# Swapping side chains in a minibinder against Toxin

The target is a protein called Toxin.

Target sequence: MRPAARLAGTGFCVTNSFKLTEDAERDVIDIYLYTVEHFGAAQAEKYSVELFQRFSQIAQNPTLGRSFADIHPGTLRTNQGSHAIYYKKHGEFVLVLRILHQMMDPARHLDE

Starting binder: EEEDREEMIRSFRKMFRRFFKRMRNDNPDEEELEEIMDLAEKFLEFFYKLARRNPENFPQIFRIFFRAAQRMFEREEE

In silico complex, binder last:
């Protein structure tokens, strides 16, 4: 239930915002830790900042992604670095579903 | 601003030092503890940069930061 849309518009200008699912949060954490371990903290910071900048970009213009509906209804896909971001529009925000390495099979990892 | 950032870092170091000592359930030597504190401080600065750039997502970013810190500084038990 999303009853707060009226209150959410009270000056925060949240019409161009994003949110992550718990799975996507876990993906962000996994990517950060992997990058720290293999490439160092500076690279992990840079990559994570770029990743969140990409989230903001798709929130401002969801059509930047390509439709992935043939495999997962309502889902859009865009790339950032070595990962693909899978998301959908959810009212006035974009819901990031997963962030998967481009070599992974998305059909196996997008099961809800 | 810069004053708020410095106060946040100082408070974090104090709180994290106490938390880390309880989490490890031992007394690491001062040199080891300082290295861990330096890494934790760099991680906090990263969190701060990310949160400032995405103010609408602060609660989610804080949750990501907290859980990543738990995984980073918590030893795996086997």
């Amino acid at each position: 239930m999303r009853p707060a849309a009226r209150l959410a518009g009270t000056g925060f200008c949240v019409t161009n915002s994003f949110k992550l699912t718990e799975d996507a949060e876990r993906d962000v954490i996994d990517i950060y830790l992997y990058t720290v371990e293999h490439f160092g903290a500076a690279q992990a910071e840079k990559y994570s900042v770029e990743l969140f900048q990409r989230f903001s970009q798709i929130a401002q213009n969801p059509t930047l992604g390509r439709s992935f509906a043939d495999i997962h209804p309502g889902t859009l896909r865009t790339n950032q670095g070595s990962h693909a971001i899978y998301y959908k529009k959810h009212g006035e925000f974009v819901l990031v579903l997963r962030i998967l390495h481009q070599m992974m099979d998305p059909a196996r990892h997008l099961d809800e | 601003e810069e004053e708020d950032r410095e106060e946040m870092i100082r408070s974090f170091r104090k709180m994290f030092r106490r938390f880390f000592k309880r989490m490890r359930n031992d007394n690491p030597d001062e040199e080891e503890l300082e290295e861990i504190m330096d890494l934790a401080e760099k991680f906090l600065e990263f969190f701060y940069k990310l949160a400032r750039r995405n103010p609408e997502n602060f609660p989610q970013i804080f949750r990501i930061f907290f859980r990543a810190a738990q995984r980073m500084f918590e030893r795996e038990e086997e």

Every structure and binding outcome here is predicted by computation, and none has been measured.

## Round 1: F46L/F58R

F46L/F58R leaves predicted binding about where it was, so the starting design remains the parent sequence. On binder helix 2, leucine meets the same target residues as F46: Y32, E45 and S48. That suggests an aromatic ring is dispensable here. Position 58 has no lasting target contact either way.

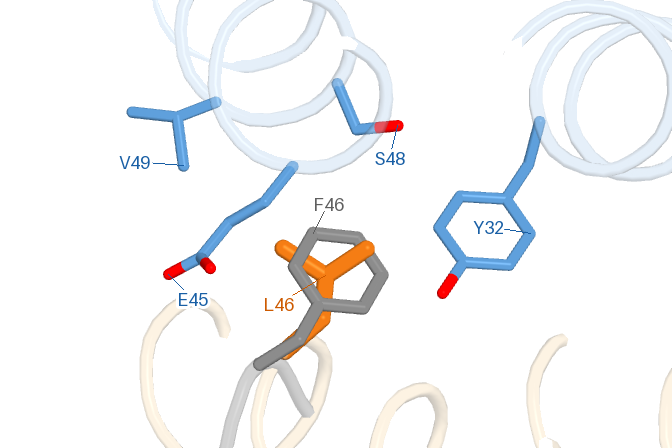
F46L beside target Y32, E45, S48 and V49, with the old side chain gray, the new one orange and target residues blue. Each close-up shows one of several predicted models, with close polar atoms joined by dashes; the text counts only contacts that most of the models share.

## Round 2: A68L/R75K

A68L/R75K makes no real difference to predicted binding and is not kept. On helix 3, A68 touches target I29, while the longer leucine also reaches Y32 and L33. Binder R67 gains a salt bridge to target E25, but binder N54 loses touch with target F52. Extra contacts need not add up to a gain.

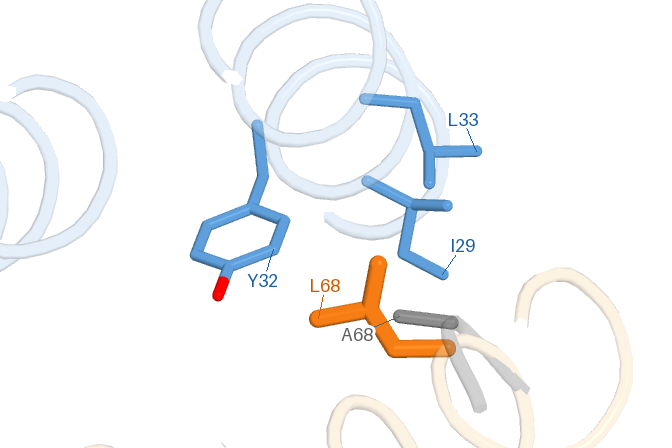
A68L with target I29, Y32 and L33.

## Round 3: M8K/F19Q/F58R

M8K/F19Q/F58R is a far poorer predicted binder, with no reliable placement on the target, and is dropped. None of the original residues has a steady target contact, so the interface offers no explanation. Making these hydrophobic positions polar all at once may weaken the binder's own fold.

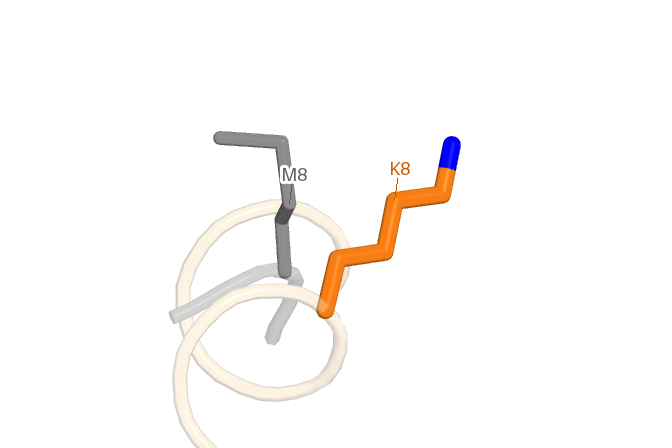
M8K, with no target residue near enough to draw.

## Round 4: F20R/A68L

With F20R/A68L, predicted binding holds level and the parent sequence stays. Binder position 20, on helix 1, is off the interface before and after. L68 again spreads from target I29 to Y32 and L33 without evident benefit.

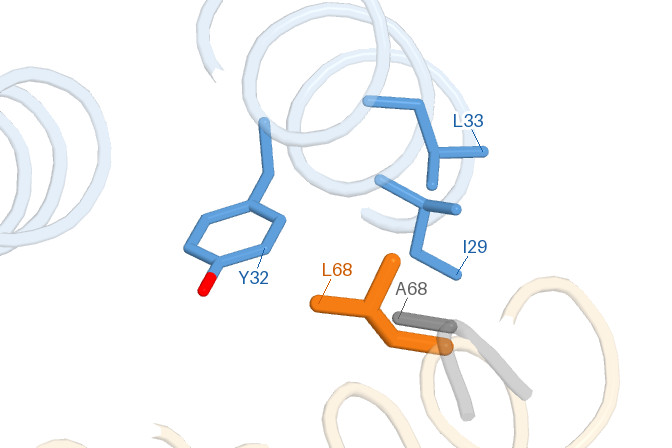
A68L next to target I29, Y32 and L33.

## Round 5: N57W/A68L

N57W/A68L is expected neither to help nor to hurt, and is set aside. Binder loop residue N57 hydrogen-bonds to the backbone of target F18; tryptophan gives that up and lies against F18, F52 and S56. The binder shifts, leaving L68 touching only target I29 and breaking hydrogen bonds from binder N54 to target S56 and binder Q60 to the target L20 backbone. New nonpolar contact may simply offset the lost bonds.

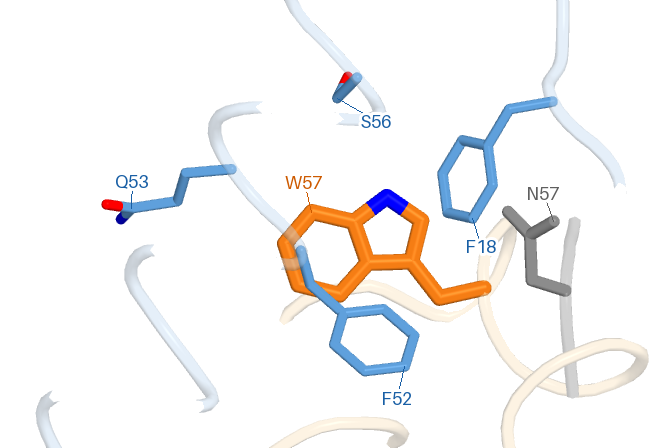
N57W among target F18, F52, Q53 and S56.

## Round 6: I64E/A68Q/R71K

I64E/A68Q/R71K is expected to hurt badly and is discarded. In the parent sequence, I64 rests against target E25, V28 and I29, A68 touches I29, and R71 lies along I29 and L33 while pairing with D30. The variant has no dependable bound structure. Plausibly, polar groups suit this greasy strip poorly, especially an acid beside target E25.

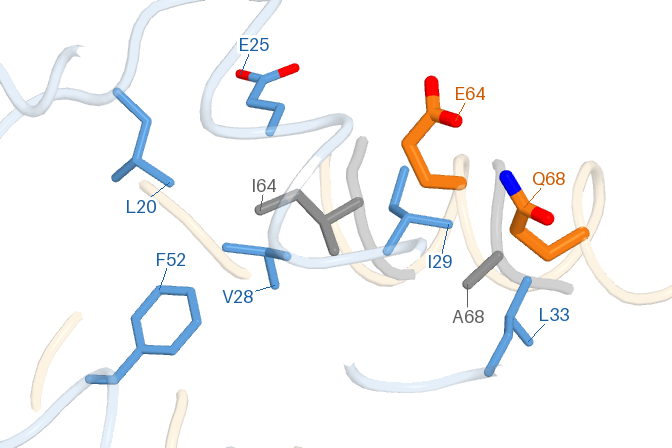
I64E and A68Q laid onto the parent's pose, with target L20, E25, V28, I29, L33 and F52.

## Round 7: F46E/A68L

F46E/A68L gives a poorer predicted binder that cannot be placed with certainty, so the parent sequence stands. Since A68L has been tolerated repeatedly, F46E is the likelier cause. It would replace a nonpolar contact with target Y32 and put a negative charge beside target E45.

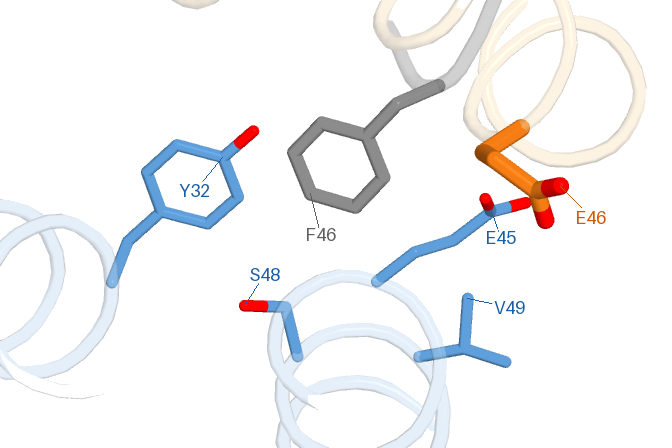
F46E overlaid on the parent's pose, near target Y32, E45, S48 and V49.

## Round 8: D4E/F46L

D4E/F46L is a better predicted binder and becomes the parent sequence. L46 retains the contacts with target Y32, E45 and S48, binder N54 slips off target F52, and position 4 stays clear of the target. These contacts don't explain the gain, and F46L brought none when paired with F58R.

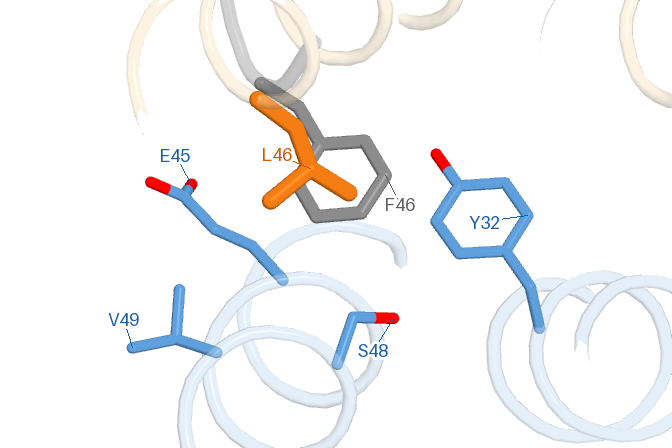
F46L against target Y32, E45, S48 and V49.

## Round 9: F20R/R75K/E76A

F20R/R75K/E76A is expected to help, and all three swaps carry forward. None of these positions contacts the target steadily before or after. The swaps do make the binder more positive, which might suit an acidic target surface, but that is only an inference.

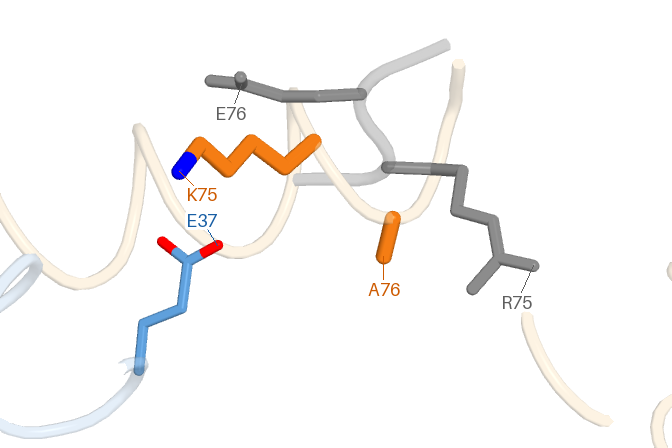
R75K and E76A, with target E37.

## Round 10: L39P/Q60N/I61H

Predicted binding falls sharply with L39P/Q60N/I61H, which is not kept and has no trustworthy docking position. In the parent sequence, L39 touches target V36, I61 touches target F52, and Q60 hydrogen-bonds to target E25 and the L20 backbone. Proline could disrupt helix 2, asparagine may be too short for those bonds, and histidine is more polar than isoleucine. Their effects can't be separated.

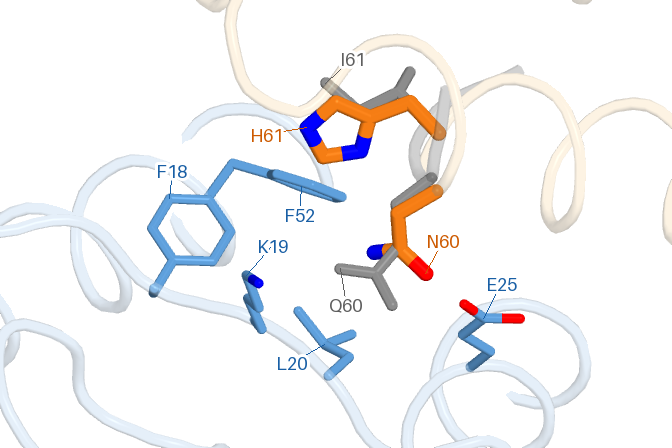
Q60N and I61H laid onto the parent's pose, with target F18, K19, L20, E25 and F52.

## Round 11: I64V/R67Q/M72W

I64V/R67Q/M72W is a much poorer predicted binder, so the parent sequence is unchanged. Q67 still touches target I29 but lacks arginine's salt bridge to E25. Position 72 moves from target L33 to V36, while V64 adds V28 and I29 to its E25 contact. The lost charge or tryptophan's bulk may outweigh the new packing.

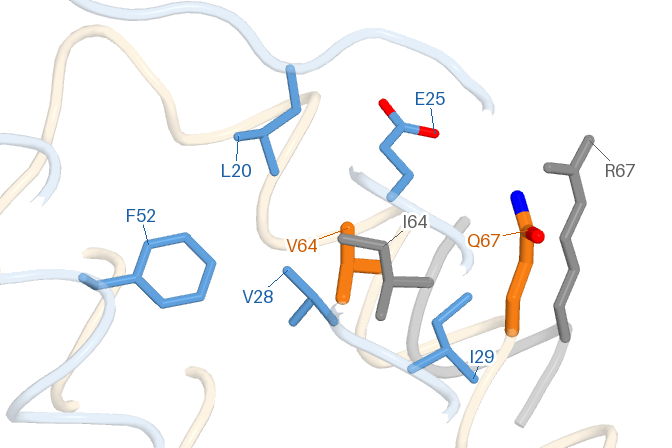
I64V and R67Q with target L20, E25, V28, I29 and F52.

## Round 12: E56S/R63K/A68E

E56S/R63K/A68E is expected to hurt considerably and goes no further. K63 preserves the salt bridge to target E25, and binder position 56 loses only a glancing contact with target T15 and S17. More suspect is E68, which sets a charge against nonpolar target I29. Binder Q60 also loses its hydrogen bond to the target L20 backbone.

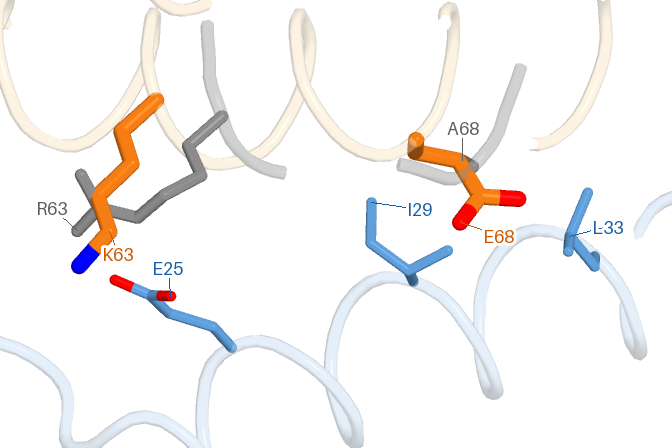
A68E and R63K near target E25, I29 and L33.

## Round 13: R63Y/R67Y

R63Y/R67Y yields a far poorer predicted binder with no credible bound arrangement, and is dropped. In the parent sequence, both arginines form salt bridges with target E25. Tyrosine supplies neither their charge nor their flexibility, which suggests this acid needs a positive partner nearby.

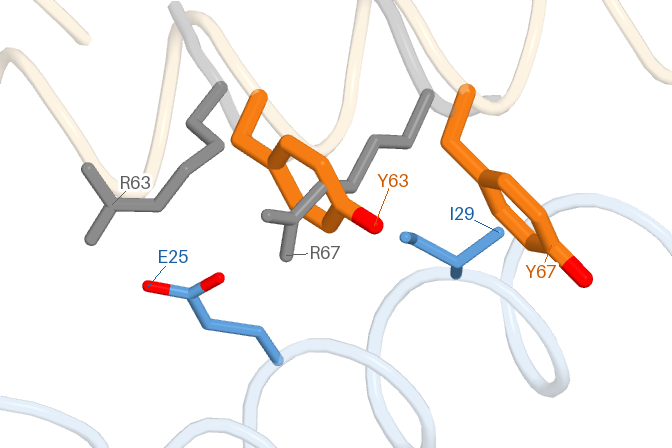
R67Y and R63Y overlaid on the parent's pose, with target E25 and I29.

## Round 14: K49D/L50W/R71V

K49D/L50W/R71V should hurt severely, by prediction, and is not adopted; where it would sit is unclear. The parent's K49 and R71 form salt bridges with target E45 and D30, respectively. Aspartate would repel the first acid and valine cannot pair with the second. Tryptophan may also crowd target V49 and F52, where binder L50 fits.

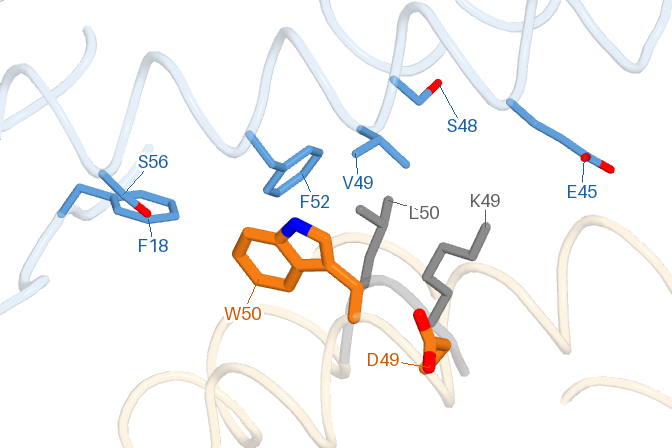
L50W and K49D with target F18, E45, S48, V49, F52 and S56.

## Round 15: M8K/F43A

M8K/F43A is a far better predicted binder and becomes the parent sequence. Position 8 remains off the interface, while A43 still touches target Y32. Binder F65 and A68 now meet Y32 too, and binder I64 reaches target V28. Removing the ring may let helix 3 settle closer, although M8K could also contribute. The gain comes despite lost contacts, including the salt bridge from binder R67 to target E25.

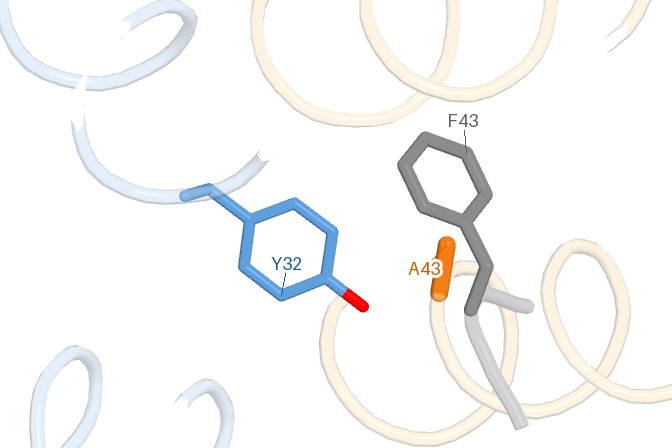
F43A beside target Y32.

## Round 16: L46K/A68W/K75R

L46K/A68W/K75R is expected to hurt greatly, giving no reliable complex, and the parent sequence stays. There, L46 and A68 both contact target Y32, and K75 pairs with target E37. Arginine keeps that charge, so the likelier problems are lysine at a nonpolar position and tryptophan overfilling the space by target Y32 and L33.

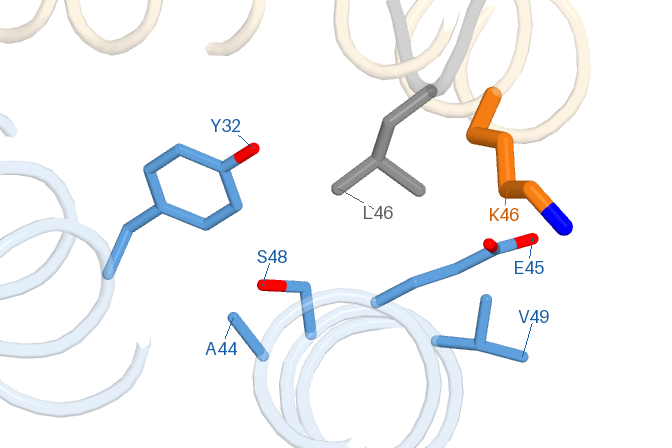
L46K laid onto the parent's pose, with target Y32, A44, E45, S48 and V49.

## The final design and what the target wants

The best design comes from round 15. It carries D4E/M8K/F20R/F43A/F46L/R75K/E76A and is a far better predicted binder than the start.

Final binder: EEEEREEKIRSFRKMFRRFRKRMRNDNPDEEELEEIMDLAEKALELFYKLARRNPENFPQIFRIFFRAAQRMFEKAEE

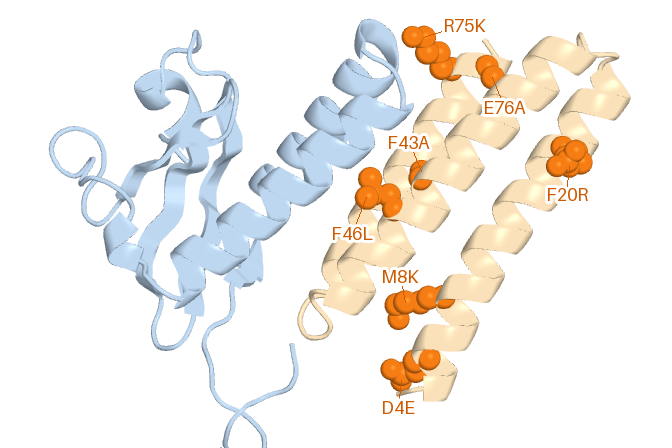
The final complex, with the target pale blue, the binder pale orange and side chains that differ from the start as orange spheres.

The predictions favor a nonpolar face built from binder helices 2 and 3. Binder A43, L46, F65 and A68 surround target Y32, with alanine sufficient at 43 and 68 and leucine suitable at 46. Binder I64 and M72 cover the target's V28, I29 and L33 strip, while binder L50 and I61 meet target F52.

Around that face, the predictions favor positive side chains opposite the target's acids: binder K49 for E45, R63 for E25, R71 for D30 and K75 for E37. Binder N57 and Q60 add hydrogen bonds to the target backbone at F18 and L20.

Avoid charges at binder positions 46, 64 and 68, tryptophan at 50, 68 or 72, proline in helix 2, and stripping away the basic residues. Each appears in poorer predicted binders, though always alongside other swaps, so no single one is proven responsible.